User: The target is the FMN-binding flavin reductase domain protein from Alicyclobacillus: MTEVDAQAFRRTCGLFTTGVTVVTTVVDGHVHGMTANSFTSVSLEPPLVLVCFDVRSKMAQLLPLSKAFTINVLAHDQEPVSRHFAGSAGGWNGTFIPFGSSVRLDDCLAALSCEVYAQYPAGDHVIVLGRVNDIYQRDEAGVPLVFWRGRYTSLVDDASARTCLG

The starting binder is a nanobody: QVKLQESGGGLVQPGGSLRLSCASSVPVSKFFLVGWYRQAPGKQRELVAGILFLGVTIYADSVKGRFTISRDDAKNTVFLQMNSLTTEDTAVYYCNAQLAYTPRGPDYWGQGTQVTVSS

In silico complex, binder last:
């Protein structure tokens, strides 16, 4: 049986378009944030979502302690926020706002306040299920930040599509 | 059903060492996270050290470089080697574990062992 090449696997998974999130948590008054695109909704009753982290990430180490986190869904103009929480220096100068038992970003398209519901070892990652106990949405409809083929991009909405056809 | 039993606490002079043990009634390989918390008089319980399921270790900043957590799967035991102890390390030390694959399952706690660092 042939082993799947890691680079081929990542390239193939990258053809499946995702949004982009920043996951935030608080331990002993210290906030930690981490960019993630492994977000999925799971259940309506109870309201569950999931996100996956490398077991060696700081987020994977902190969530068993904090037992709470926020999913911050990023808007199209927040690529610098994504890069900051993925480890690039100097990109974000916003603030954190209390939200449930954790914090959210002061600006994001949407946020989901979660308690850790369960954690499952999965190879070199952890699958974290979150039970959603509060939500936030921007007042105005927004366009999400999109990740595809390892690149940031955005959606073309109906208004933009009609304009382009002209 | 998980039972955790600590041992190894006691009185020690500053600069000394102690080794705490946490014996488990189930294989320690079943834990998602296992480790040690401590509670000093008048303070909240705080994490000292832990081991996640692939052996990833966690340390509080206050103990990094002085304490080492380890586990022995054959003995179903988790150890905390505490070196260069100071009076700030005086506390009751508790073993804590979370099982993998158990949604809404409780954390499991030992009864605690006293560590006292004084001249």

How does it sit on the target?

Reply: All structures and binding outcomes here are computed predictions, not measurements. Numbering runs sequentially along each chain, without an antibody scheme.

The binder's CDR2 covers target Val55, Arg56 and Gln61, with its Phe53 also reaching target Pro121 and Val126. In CDR1, Phe32 lies against target Pro64, Gln119, Pro121 and Val126. Binder Leu33 and framework Leu47 meet the target helix at Pro64 and Leu65, respectively. CDR3 follows the target strand from Tyr117 to Pro121, and its Asp107 forms a salt bridge with target Lys67. This design is our first running best.

User: Gln98Arg with Tyr101Gly in the binder would impair recognition of the target. True?

Reply: Not true; predicted recognition stays about steady, so neither substitution is kept. In CDR3, Gln98 hydrogen-bonds to the backbone of target Pro64, whereas arginine puts a positive charge near target Lys67. Gly101 gives up the tyrosine's packing against target Tyr120 and Pro121, but its backbone hydrogen-bonds to target Gln119 and Tyr120. Binder Leu54 also leaves target Val55. Gains and losses may cancel.

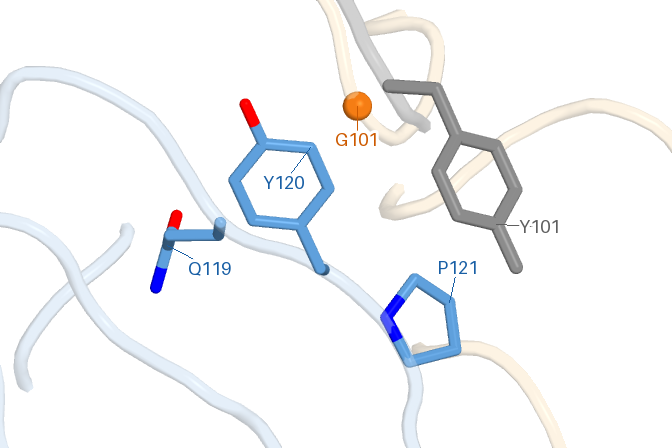
Tyr101Gly beside target Gln119, Tyr120 and Pro121, with the old side chain gray, the new one orange and target residues blue. Here and below, any dashes link polar atoms that lie close in one sampled model; a bond that most other predictions lack is treated as absent in the text.

User: Rate Thr57Glu: helps, hurts, or neutral?

Reply: Neutral in the prediction, and the running best is unchanged. Thr57 in CDR2 only grazes target Gln61, and glutamate finds no lasting partner, so this side chain probably contributes little.

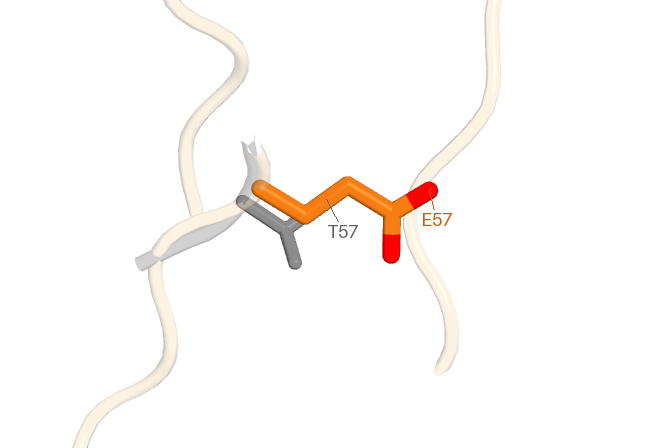
Thr57Glu, with no target residue near enough to be drawn.

User: Would swapping the running best for the Phe53Leu mutant improve our hit?

Reply: No, a predicted setback. Phe53 in CDR2 rests against target Val55, Pro121 and Val126, while the mutant cannot be placed reliably. Leucine is also hydrophobic, but it may be too small to span this patch as the ring does.

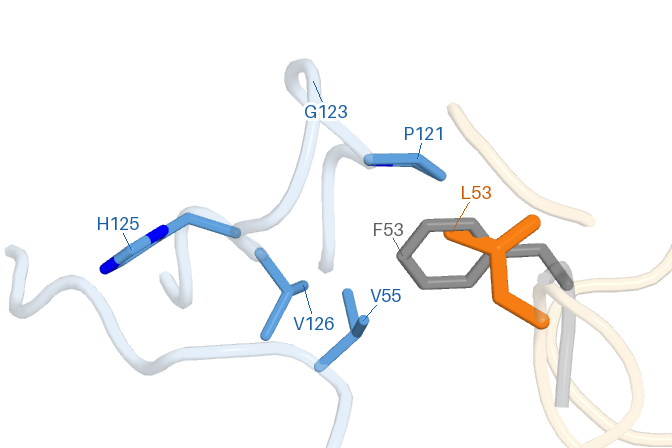
Phe53Leu among target Val55, Pro121, Gly123, His125 and Val126.

User: Leu54Thr would impair recognition. True?

Reply: True, predicted recognition is impaired, so leucine stays. Leu54 in CDR2 touches target Val55, and with threonine no dependable binding arrangement emerges. A shorter, more polar side chain plausibly covers that valine less well.

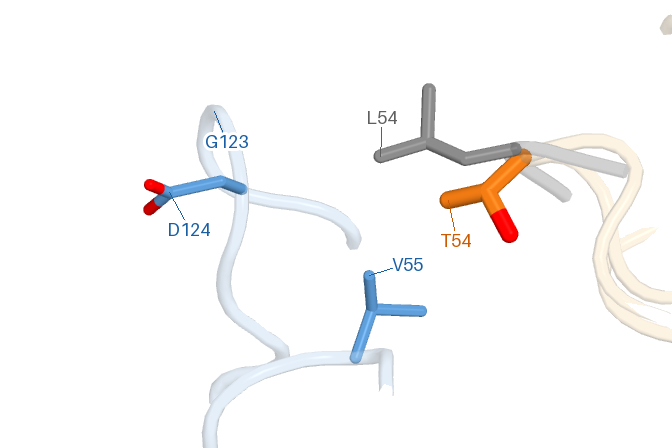
Leu54Thr overlaid on the earlier pose, near target Val55, Gly123 and Asp124.

User: Does Tyr101His help, hurt, or make no difference?

Reply: It helps predicted binding, and this mutant becomes the running best. Histidine preserves the tyrosine's packing on target Tyr120 and Pro121 and adds a backbone-to-backbone hydrogen bond with target Gln119. Binder Arg104 also gains a salt bridge to target Glu115. The smaller ring may let CDR3 settle closer along the strand.

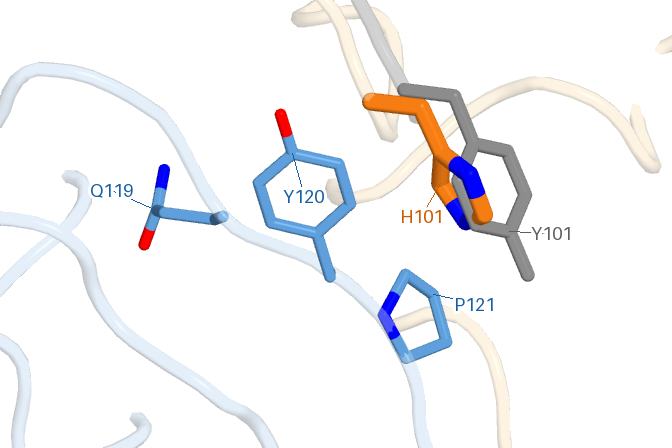
Tyr101His next to target Gln119, Tyr120 and Pro121.

User: Would adding Leu52Lys and Pro103Met improve on the running best?

Reply: No, a large predicted setback, and both are dropped. Binder Leu52 lies against target Gln61 and binder Pro103 against target Tyr117, but the mutant's placement is too uncertain to read new contacts. Burying a charge in CDR2 or losing proline's rigidity in CDR3 could each be costly, and the pair does not separate them.

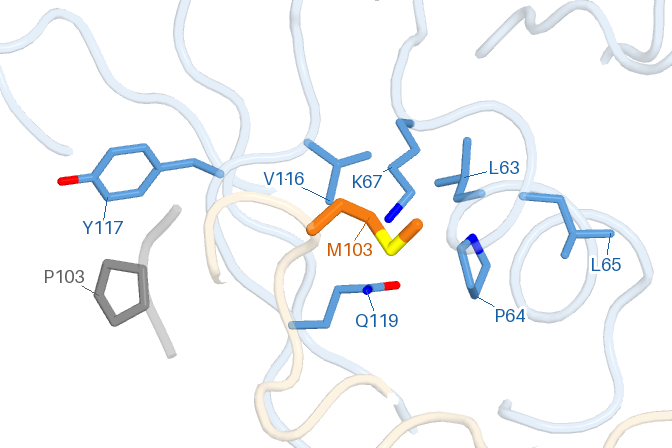
Pro103Met overlaid on the earlier pose, with target residues including Pro64, Lys67, Tyr117 and Gln119.

User: Ala100Ile would impair recognition. Is that true?

Reply: True, modelled recognition is poorer, so alanine remains. Either side chain at this CDR3 position touches target Pro121, and the contacts do not explain the decline.

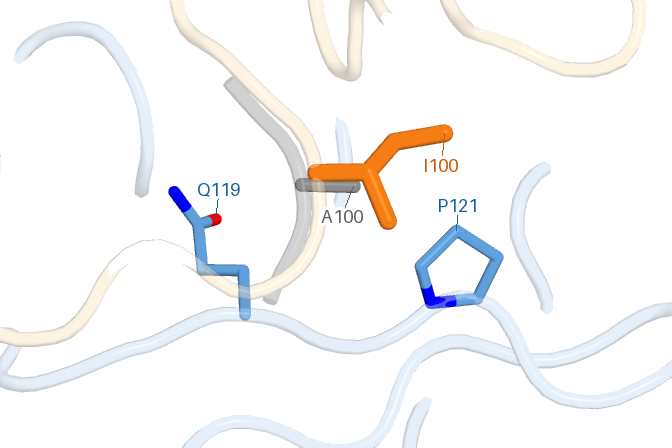
Ala100Ile beside target Gln119 and Pro121.

User: How does Leu52Met rate: helpful, harmful, or neutral?

Reply: Helpful, by the prediction, and it joins His101 in the running best. Methionine meets target Gln61 just as leucine does, while binder Leu54 loses its contact with target Val55. The contacts show no clear cause, though a flexible, unbranched side chain may fit more easily against the helix.

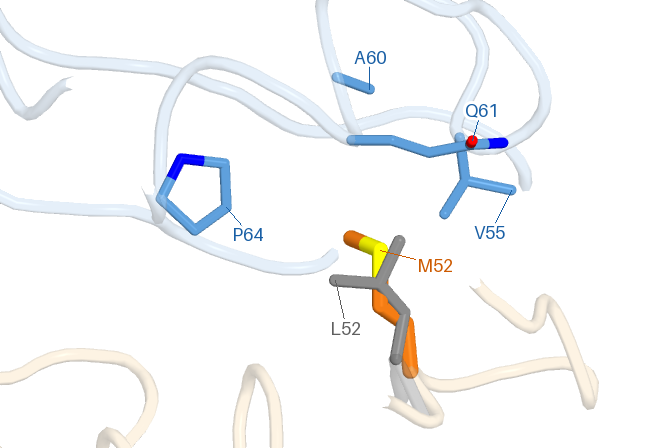
Leu52Met near target Val55, Ala60, Gln61 and Pro64.

User: Would switching to the mutant with His101Val and Asp107Glu improve our hit?

Reply: No, a computed setback, so the running best stands. Val101 retains the backbone bond to target Gln119, but leans on that residue instead of target Tyr120 and Pro121. Glu107 keeps the negative charge yet loses the salt bridge to target Lys67.

The changes spread beyond CDR3. Target Pro64 loses binder Phe32 and Gln98 and picks up binder Ile58, while Phe32 gains target Tyr120. Binder Met52 leaves target Gln61, and binder Asp61 nears the like-charged target Asp28. This suggests a shifted binder, with neither substitution singled out.

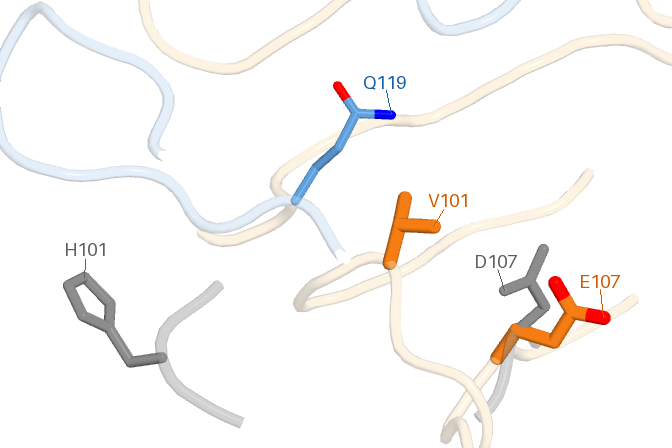
His101Val and Asp107Glu, with the old binder overlaid on the new pose and target Gln119 drawn.

User: Val56Tyr would impair recognition of the target. True?

Reply: True, recognition is predicted to suffer, and valine stays. Val56 in CDR2 nestles against target Val55, Arg56 and Gln61. Tyrosine keeps the first two and hydrogen-bonds to Arg56, but loses Gln61, and binder Leu54 parts from target Asp124. The new bond apparently cannot make up for a bulkier fit.

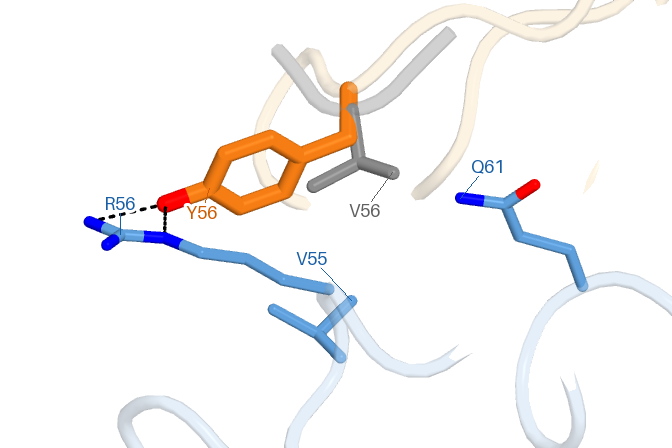
Val56Tyr beside target Val55, Arg56 and Gln61.

User: Rate Phe53Gly with Asp107Ser: helps, hurts, or neutral?

Reply: It hurts predicted binding severely, and neither is kept. Glycine removes the ring that covers target Val55, Pro121 and Val126, and serine removes the charge paired with target Lys67. No trustworthy pose results, and both losses may contribute.

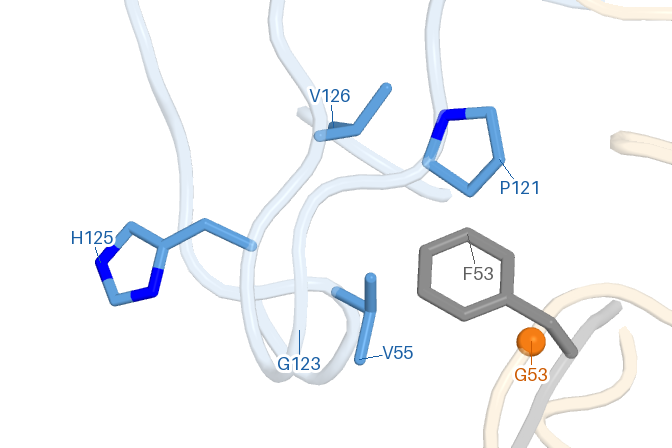
Phe53Gly among target Val55, Pro121, Gly123, His125 and Val126.

User: Would Ile58Met with Asp107Ser be an improvement on the running best?

Reply: No, the prediction is a large setback. In CDR2, methionine maintains isoleucine's contact with target Gln61, and binder Met52 gains target Ala60. Ser107, however, has no stable partner in place of target Lys67. The missing salt bridge is the likelier cause, although this mutant does not isolate it.

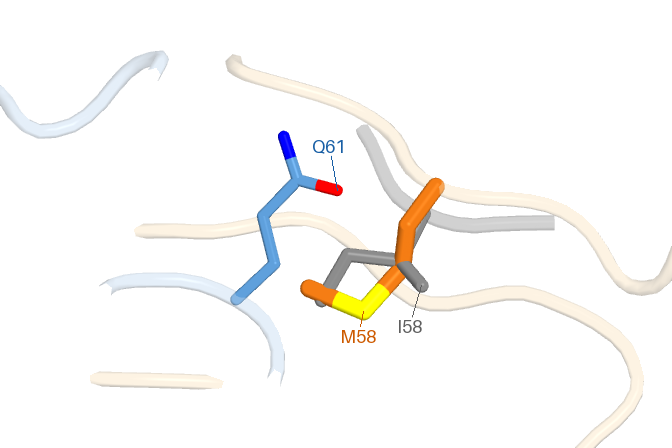
Ile58Met next to target Gln61.

User: Phe32Leu with His101Gly would impair recognition. True?

Reply: Not true; predicted recognition improves, making this the running best, with Met52 retained. In CDR1, Leu32 still touches target Pro64, Gln119 and Pro121, though no longer Val126. Gly101 sheds the packing on target Tyr120 and Pro121 but holds the backbone bond to target Gln119, and binder Leu54 regains target Val55. Smaller side chains may let the loops seat better, but the credit belongs to the pair.

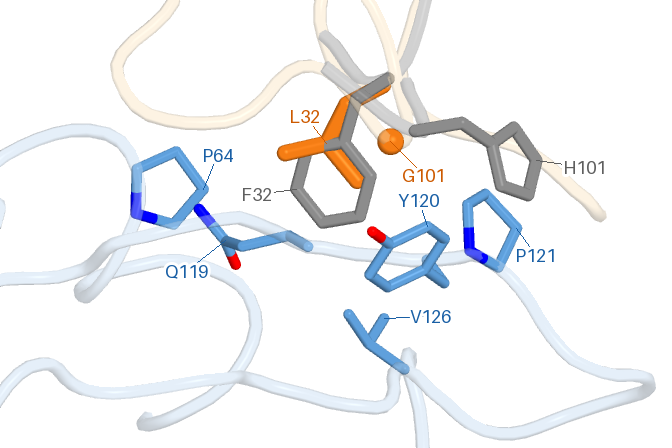
Phe32Leu and His101Gly with target Pro64, Gln119, Tyr120, Pro121 and Val126.

User: Is Ile58Phe with Ala100Ile helpful, harmful, or neutral?

Reply: About neutral as modelled, so neither is carried forward. Phe58 takes over the contact with target Gln61. Ile100 touches target Tyr120 as well as Pro121, and the backbone of binder Gly101 gains a hydrogen bond to that tyrosine. Meanwhile binder Leu32, Leu54 and Val56 lose target Pro64, Val55 and Gln61, respectively. Closer CDR3 contact seems to be offset in the other loops.

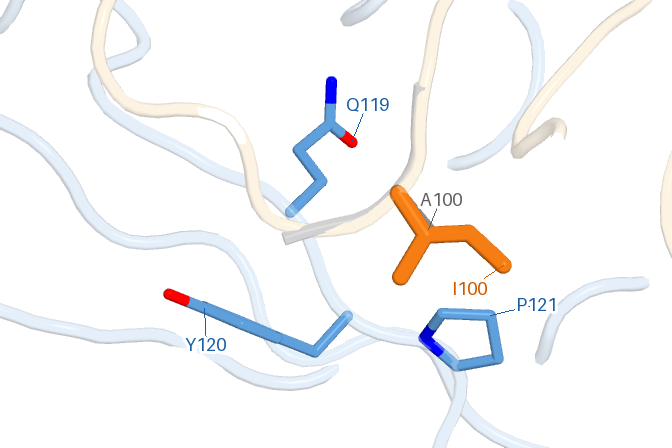
Ala100Ile near target Gln119, Tyr120 and Pro121.

User: Would trading the running best for the Asp107Gln mutant improve our hit?

Reply: No, a setback in predicted binding. Glutamine merely brushes target Lys67, where aspartate forms a salt bridge. Binder Gln98 gains a hydrogen bond to that lysine, as does the backbone of binder Leu54 to target Arg56, but binder Leu32 and Arg104 lose their packing on target Pro121 and Tyr117, respectively. As a lone substitution, this supports a real role for the charge pair.

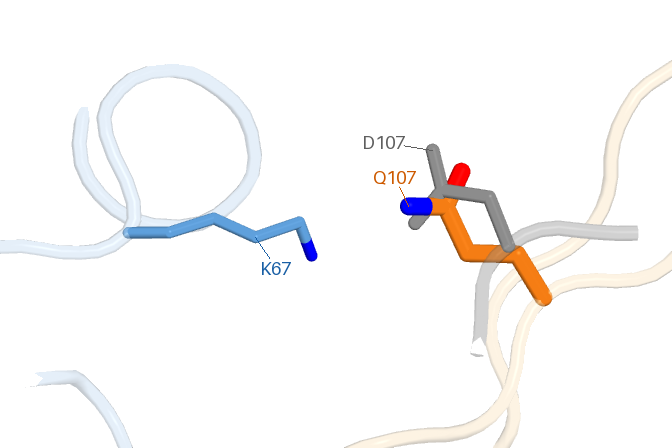
Asp107Gln beside target Lys67.

User: Met52Trp with Leu54His would impair recognition. True?

Reply: True, predicted recognition is greatly impaired, and both are discarded. Binder Met52 lies against target Val55 and Gln61, and binder Leu54 against target Val55 and Asp124. The mutant has no reliable placement. Tryptophan may crowd the site and histidine may be too polar for the valine, but their effects cannot be separated.

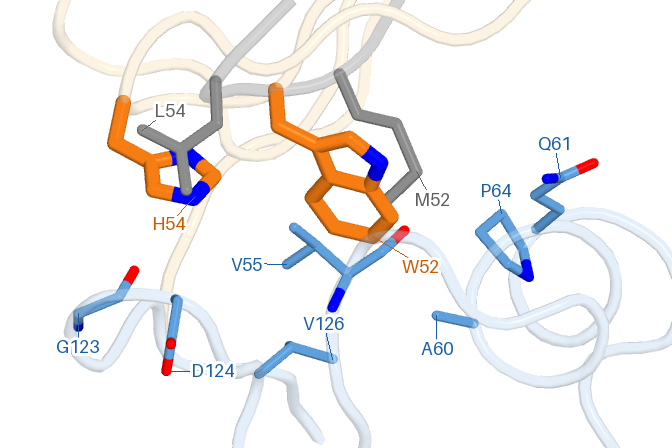
Met52Trp and Leu54His overlaid on the earlier pose, with target residues including Val55, Gln61 and Asp124.

User: Which design comes out best overall?

Reply: The one carrying Phe32Leu, Leu52Met and Tyr101Gly relative to the start: QVKLQESGGGLVQPGGSLRLSCASSVPVSKFLLVGWYRQAPGKQRELVAGIMFLGVTIYADSVKGRFTISRDDAKNTVFLQMNSLTTEDTAVYYCNAQLAGTPRGPDYWGQGTQVTVSS

Its predicted binding is far better than the starting design's, and its interface is modelled with confidence. Binder Arg104 adds a backbone-to-backbone hydrogen bond with target Tyr117, although it also sits near the like-charged target Arg131.

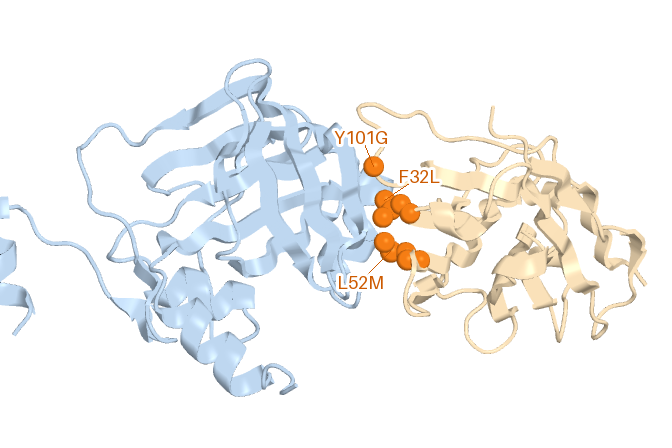
The whole final complex, with the target pale blue, the binder pale orange and side chains that differ from the start as orange spheres.

User: What does this target want from a binder?

Reply: The predictions favor a hydrophobic CDR2 over target Val55, Gln61, Pro121 and Val126, with an aromatic ring at binder position 53, leucine at 54, compact valine at 56 and flexible methionine at 52. Binder Leu32, Leu33 and Leu47 cover target Pro64 and Leu65.

In CDR3, they favor backbone pairing with the target strand at Gln119 and Tyr117, though the Gln119 bond alone does not ensure a gain. Binder position 101 does well as histidine, and better as glycine together with Leu32. Binder position 107 is best left as aspartate facing target Lys67, since every mutant replacing it fares worse, even the one with glutamate.

In the binder, the predictions argue against shrinking Phe53, making Leu54 polar, putting tyrosine at 56 or introducing isoleucine alone at 100. Lysine and tryptophan at 52 are also suspect, though each appears only alongside another substitution.